Designing a minibinder against Flavobacterium thymidylate synthase

The target is thymidylate synthase from Flavobacterium, possibly just one domain of it.

Target sequence: MNNLFLWLKNREISTWEELTTYVQKIPYGRNSIRDDFSLVVTENRGTCSSKHALLKSLALEFNQENVELVLGLFKMNAINTPPLKEILETNGIKYIPEAHCYLKINGRSKDYTNENALYSKIMGDIINEIIIEPNQVIQYKIEYHQMFLKNWLLETKQNKTFEEIWYIREKCIAKLSDNEIFF

The binder is a 72-residue miniprotein.

Starting sequence: MRRRRYRRYSRAYRDEKFDEFLELQRRFLERGTRRDRRRLRRFLRRMINDFFRYNSLSYNFYKYMYNKYFGR

In silico complex, binder last:
Amino acid sequence: MNNLFLWLKNREISTWEELTTYVQKIPYGRNSIRDDFSLVVTENRGTCSSKHALLKSLALEFNQENVELVLGLFKMNAINTPPLKEILETNGIKYIPEAHCYLKINGRSKDYTNENALYSKIMGDIINEIIIEPNQVIQYKIEYHQMFLKNWLLETKQNKTFEEIWYIREKCIAKLSDNEIFF
Amino acid sequence: MRRRRYRRYSRAYRDEKFDEFLELQRRFLERGTRRDRRRLRRFLRRMINDFFRYNSLSYNFYKYMYNKYFGR
Repeated sequence: MNNLFLWLKNREISTWEELTTYVQKIPYGRNSIRDDFSLVVTENRGTCSSKHALLKSLALEFNQENVELVLGLFKMNAINTPPLKEILETNGIKYIPEAHCYLKINGRSKDYTNENALYSKIMGDIINEIIIEPNQVIQYKIEYHQMFLKNWLLETKQNKTFEEIWYIREKCIAKLSDNEIFF
Repeated sequence: MRRRRYRRYSRAYRDEKFDEFLELQRRFLERGTRRDRRRLRRFLRRMINDFFRYNSLSYNFYKYMYNKYFGR
């Protein structure tokens, strides 16, 4: 969006490094219109999905080539996310496949969700990565994640329904939110 | 019961094929006969081809599964 680019330039955000630093420091939160990524700036809040969709959408205007928006599926477990230990153990689960959005720039992973770069904690537990477009960070992401979970339940014989695992996953996300950990 | 005709990029077609995938996968993982393996491999090749142009979600998923079970 040309107006957003000019707005950022007028605020002295004119390089890719300045933009990524600015976005990374924006507080975590969902926007009022989830697929309007300019709201990351104007509402001063964003998620891994909205922040990285915004950055991908602005990359060319900030002269940054070779930026890929990535949807990664990783093994969310008690080692990479210690606050989940009790929930996972109580439910007899070693990990739950979880979705996270980040960038790859010249093949190198960059996670601008917040200053506690989550990718470094999960990099050893990545199951699969796919390249997506900004308009795929909401419905497409949810559908891919759920398809992956349904496959995982059968493949690993978890003896749980999809509804049960999704409920447990939602409890995990709530626990992480209480600890200010966000995917 | 008459099977509905679906367009390849429709949600209904995607869901029908995913149910078929889960059944073929189950047979492959539980029994593992040469026939079960061949059927799953052939199915995944067909899905990759069917979804290549129309649905990157299904394409990405079936490509991942093909590489996992039958890749180099």

The site is a helical surface running from Tyr140 to Glu155, bordered by strand residues such as Asn128 and Ile130 and by Gln136 in a loop. The binder meets it mainly with its second and fourth helices. Every structure here is computed, and every binding outcome is inferred from those models without any measurement. Each variant is built on the current lead and compared with it, beginning with the starting design.

1. What happens when N55D and S58E put acidic side chains in a binder loop and the adjoining fourth helix? Prediction: the effect is positive, and this variant becomes the current lead. Neither new residue holds a lasting contact with the target, and position 58 gives up its faint touch on the target's Met147. Binder Phe61, however, gains contact with the target's Tyr144. The benefit may be indirect, and it cannot be assigned to either mutation alone.

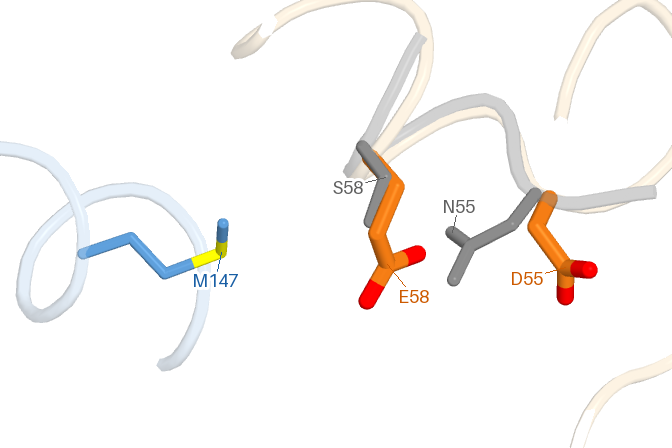
N55D and S58E are shown near Met147, with old side chains in gray, new ones in orange and target residues in blue. In every panel, a dashed line is a polar contact in that particular model; the text follows the consensus of the predictions, so the two can differ.

2. How does the fourth helix respond to N60P? Prediction: the effect is neutral, so the current lead stays. Binder Asn60 lies against the target's Ile130 and hydrogen-bonds to Tyr140. Proline keeps Ile130 and trades that bond for contact with Tyr144. Binder Tyr62 also reaches the target's Met147, while binder Ser56 loses its hydrogen bonds to Gln136 and Tyr140. New nonpolar contact plausibly balances the lost polar links.

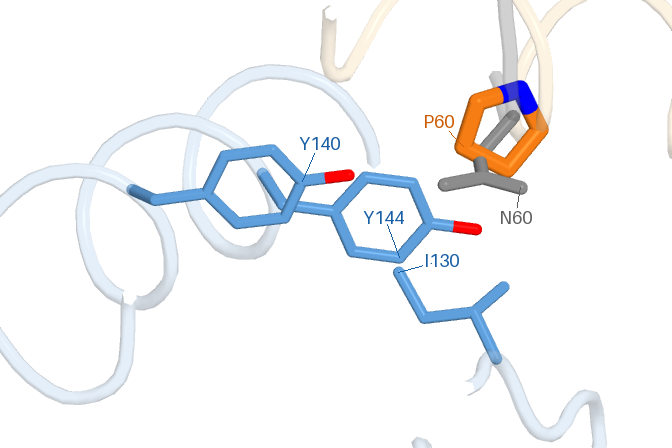
N60P is shown with target residues Ile130, Tyr140 and Tyr144.

3. What does M65Q do farther along the same helix? Prediction: it has a negative effect and is dropped. Binder Met65 rests against the target's Asn151, whereas glutamine only grazes it. A polar neighbor does not guarantee a hydrogen bond, and methionine's flexible, nonpolar chain probably covers this spot better.

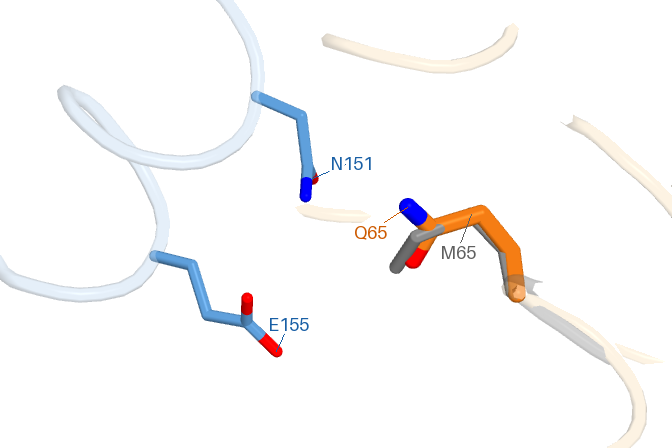
M65Q is shown with target residues Asn151 and Glu155.

4. Does L29I, which moves a side-chain branch closer to the backbone of the second helix, matter? Prediction: there is no appreciable effect, and Leu29 stays. Both isomers lean on the target's Glu155, although binder Phe61 loses contact with Tyr144 in this variant. This end of the site seems to accept either shape.

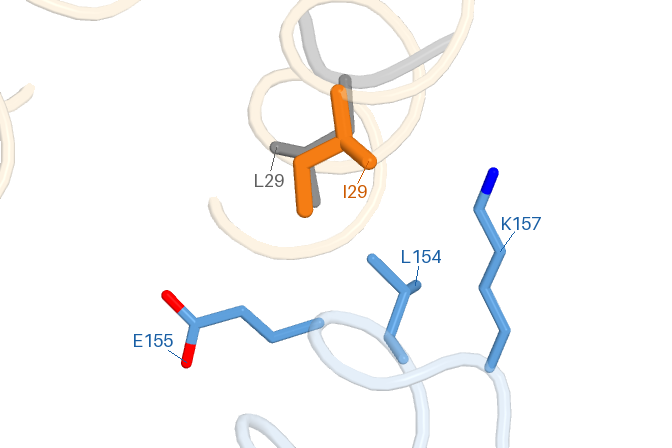
L29I is shown with target residues Leu154, Glu155 and Lys157.

5. What follows from L57D, at the start of the fourth helix? Prediction: the effect is strongly negative, and leucine is retained. Binder Leu57 nestles among the target's Tyr140, Glu143 and Met147. Aspartate touches Tyr140 and Tyr144, but loses Met147 and brings its negative charge close to Glu143. The backbone hydrogen bond between binder Ser56 and Tyr140 also disappears. Charge repulsion and the cost of burying a carboxylate are the likely causes.

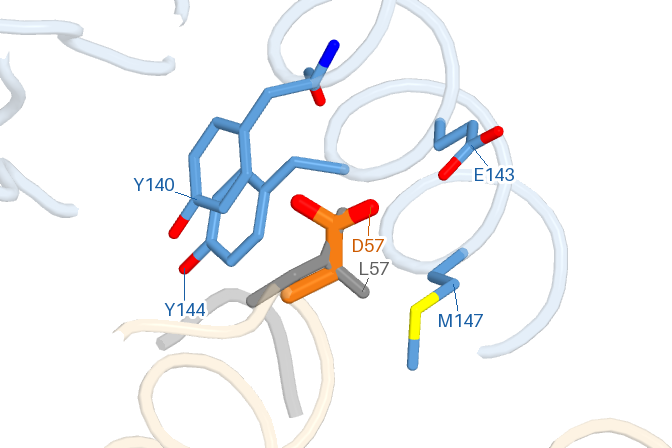
L57D is shown with target residues Tyr140, Glu143, Tyr144 and Met147.

6. And R14S, in the second helix? Prediction: the result is negative, leaving the current lead in place. Binder Arg14 forms a salt bridge with the target's Glu143, which short, uncharged serine cannot replace. Binder Ser56 also loses its bonds to Gln136 and Tyr140. Those vanish in variant 2 without a net cost, so the salt bridge is the likelier explanation.

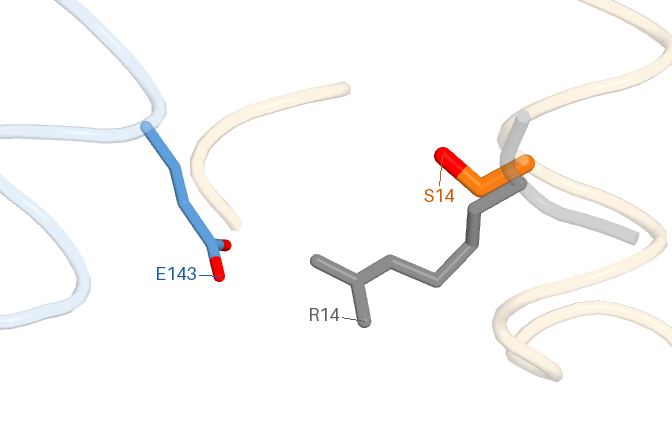
R14S is shown with target residue Glu143.

7. How does L57P fare at the start of the fourth helix? Prediction: its effect is positive, making it the current lead. Proline keeps leucine's contacts with the target's Tyr140, Glu143 and Met147, and adds Tyr144. Binder Ser56 loses its hydrogen bonds, but binder Asp55 now bonds to Gln136 and Glu58 settles against Met147. Proline is often comfortable in a helix's first turn, and its compact, uncharged ring probably suits the tyrosines without the repulsion aspartate brings.

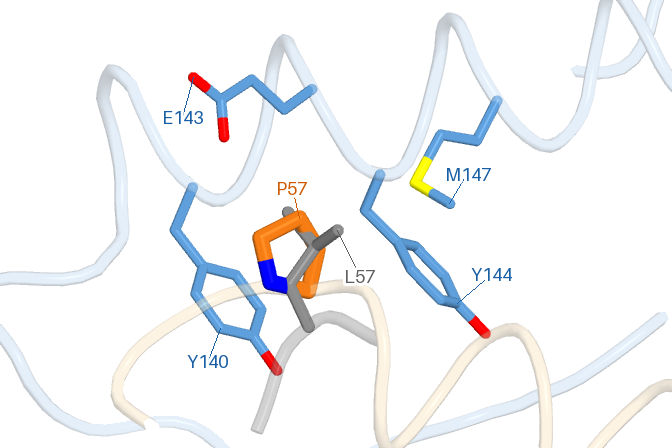
L57P is shown with target residues Tyr140, Glu143, Tyr144 and Met147.

8. Next door, what comes of E58L? Prediction: a large negative effect, so Glu58 stays. Glutamate and leucine both lie against the target's Met147. Binder Asp55 loses its bond to Gln136, while binder Leu22 gains contact with Lys150. These changes do not readily explain so large a drop. Glutamate may help stabilize the beginning of the helix, where negative charge is generally favorable.

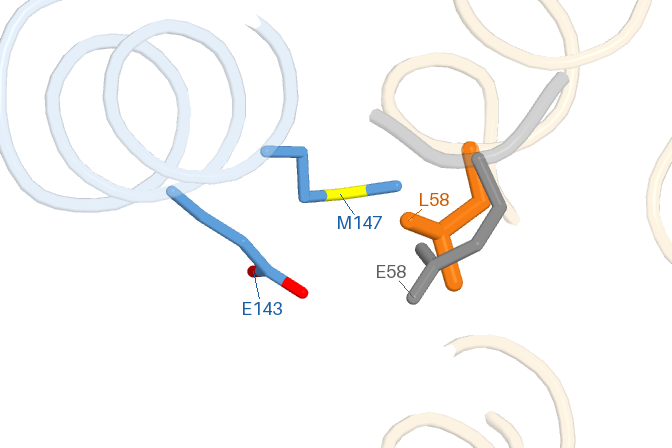
E58L is shown with target residues Glu143 and Met147.

9. What is the joint result of F21L in the second helix, S56F in the loop and N60F in the fourth helix? Prediction: the net effect is neutral, and none is kept. Binder position 21 loses its light touch on the target's Asn151, and Phe56 merely brushes Tyr140, as serine does. Phe60 keeps Ile130 and exchanges the Tyr140 hydrogen bond for contact with Tyr144. Binder Asp55 releases Gln136, but new hydrogen bonds join binder Gln25 to Glu155, Arg53 to Tyr140 and Tyr54 to Gln136, the latter two through backbone. Gains and losses may cancel.

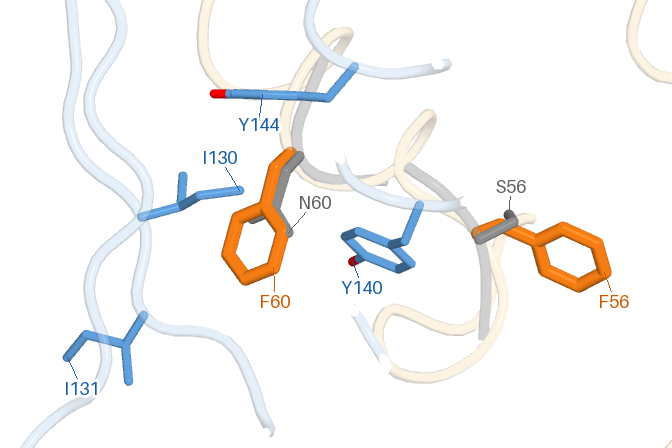
N60F and S56F are shown with target residues Ile130, Ile131, Tyr140 and Tyr144.

10. Suppose F18A and F61M replace an aromatic ring on each contacting helix: what then? Prediction: together they have a negative effect, and both phenylalanines remain. Binder Phe18 covers the target's Met147 and Lys150, which alanine does not reach. Met61 keeps Tyr144 and Met147 but swaps Asn151 for Phe148. Binder Gln25 and Met65 also lose Asn151, despite new contacts from Phe21, Leu29 and Ser56. Reduced coverage around Met147 and Asn151 is a plausible cause, though the mutations are not tested separately.

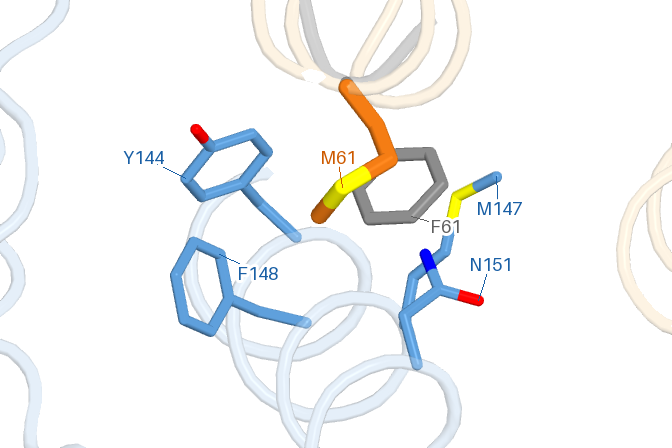
F61M is shown with target residues Tyr144, Met147, Phe148 and Asn151.

11. What about S10D, in the loop before the second helix? Prediction: essentially nothing changes, including the current lead. Neither serine nor aspartate makes a persistent contact with the target, so the added charge apparently has little to act on.

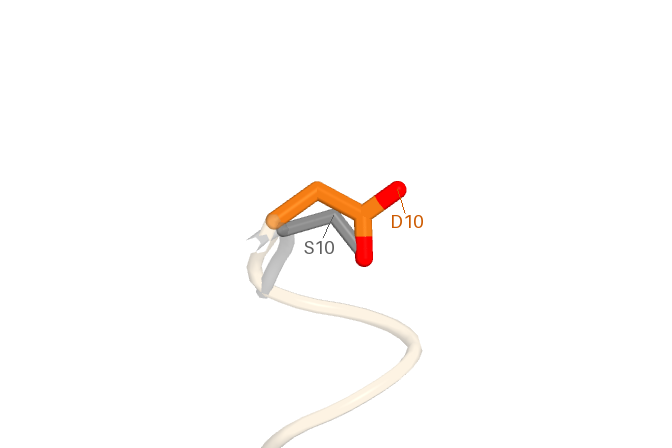
S10D is shown with no target residue close enough to be drawn.

12. How do Q25N, R39E and N60P behave together? Prediction: the combination has a positive effect and becomes the current lead. In the second helix, the shorter Asn25 preserves the hydrogen bond to the target's Asn151 and adds contact with Leu154. Position 39, in the third helix, stays clear of the target with either charge. Pro60 again keeps Ile130 and trades the Tyr140 bond for Tyr144. Binder Phe21 gains Asn151, Leu29 gains Leu154, and Leu22 shifts from Leu154 to Lys150. A closer fit of the second helix may contribute, but no single mutation earns the credit. N60P alone is neutral in variant 2, in a design lacking Pro57.

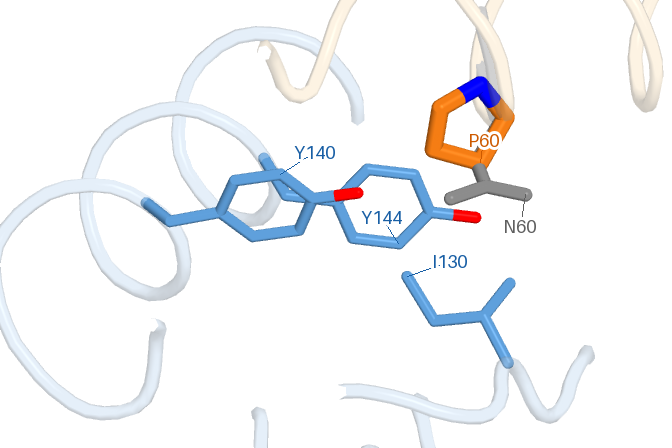
N60P is shown with target residues Ile130, Tyr140 and Tyr144.

13. What happens when L29W, F61A and Y64W redistribute bulk across both helices? Prediction: the outcome is strongly negative, and all three are discarded. In the current lead, binder Phe61 spans the target's Tyr144, Met147, Phe148 and Asn151, whereas alanine retains only Met147. Trp29 keeps Glu155 but loses Leu154, and Trp64 meets Asn128 and Phe148 just as tyrosine does. The gap at position 61 is the main suspect, although this variant cannot isolate it.

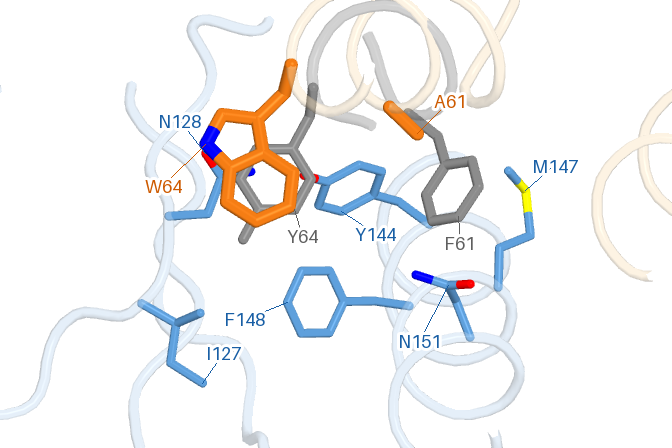
Y64W and F61A are shown with target residues including Asn128, Tyr144, Met147 and Phe148.

14. Where do D55A in the loop and P60V in the fourth helix leave the design? Prediction: the effect is neutral, and neither is adopted. Binder Ala55 gives up the hydrogen bond to the target's Gln136 and only skims Tyr140. Val60 matches proline's contacts with Ile130 and Tyr144. This suggests that the loop bond is dispensable here and that another small nonpolar residue can serve at 60.

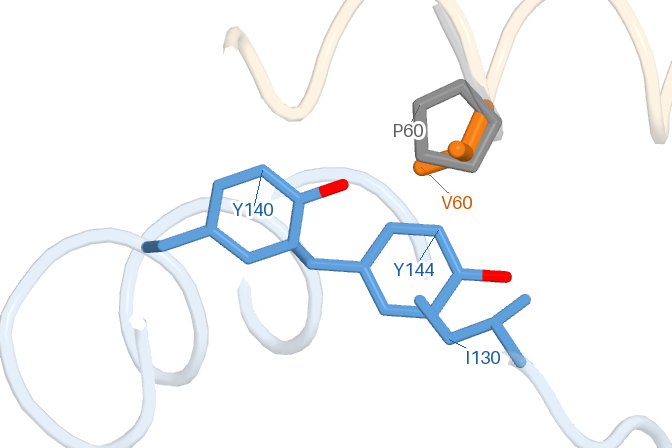
P60V is shown with target residues Ile130, Tyr140 and Tyr144.

15. What does N25L do in the second helix? Prediction: it makes little difference, so Asn25 stays. Leucine keeps contact with the target's Leu154 but cannot form the side-chain hydrogen bond to Asn151. Binder Phe21 also loses Asn151, while Leu22 regains Leu154 and Tyr69 rests against Glu155. The added packing may offset the missing bond.

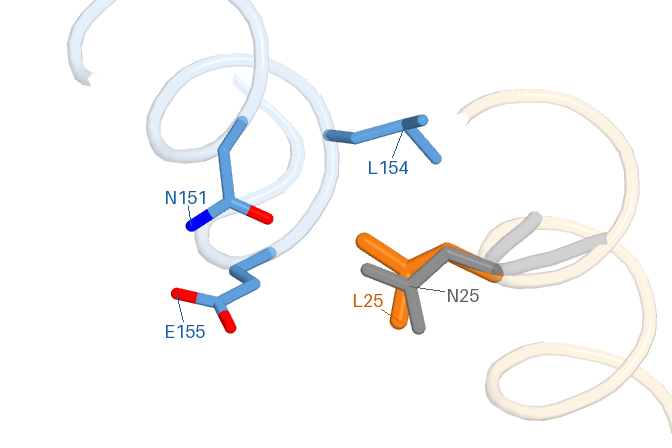
N25L is shown with target residues Asn151, Leu154 and Glu155.

The best design overall is variant 12, carrying Q25N, R39E, N55D, L57P, S58E and N60P. Its predicted binding is far better than that of the starting design, and its interface is modelled with confidence.

Final sequence: MRRRRYRRYSRAYRDEKFDEFLELNRRFLERGTRRDRRELRRFLRRMINDFFRYDSPEYPFYKYMYNKYFGR

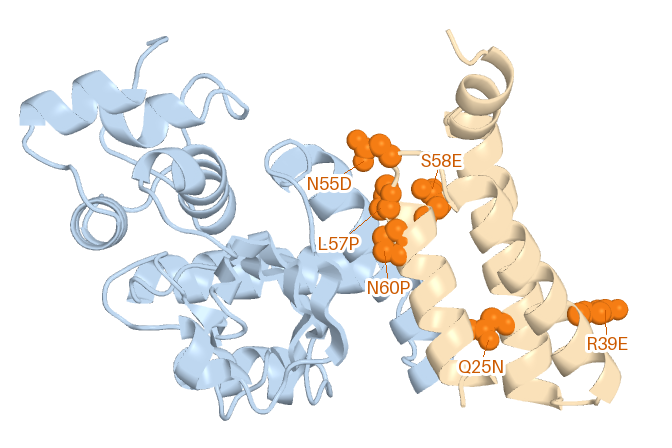
The whole final complex is shown with the target in pale blue, the binder in pale orange and side chains that differ from the start as orange spheres.

What does this target want from a binder? The predictions favor nonpolar coverage of its Tyr140, Tyr144, Met147 and Phe148, supplied by proline at binder position 57 and phenylalanines at 18 and 61, though the evidence for the phenylalanines comes from combined mutations. They also favor methionine at 65 against the target's Asn151, glutamate over leucine at 58, and arginine at 14, which joins binder Arg11 in pairing with the target's Glu143. Binder Tyr64 covers Asn128 and Phe148, while Lys68 and Tyr69, neither of them varied, make polar links to Glu155.

Other positions appear more forgiving: proline or valine can serve at 60, asparagine or leucine at 25, and leucine or isoleucine at 29. The models argue against placing an acid at 57 beside the target's Glu143, removing the Arg14 salt bridge, putting leucine at 58 or glutamine at 65, and cutting the central aromatic side chains down to alanine.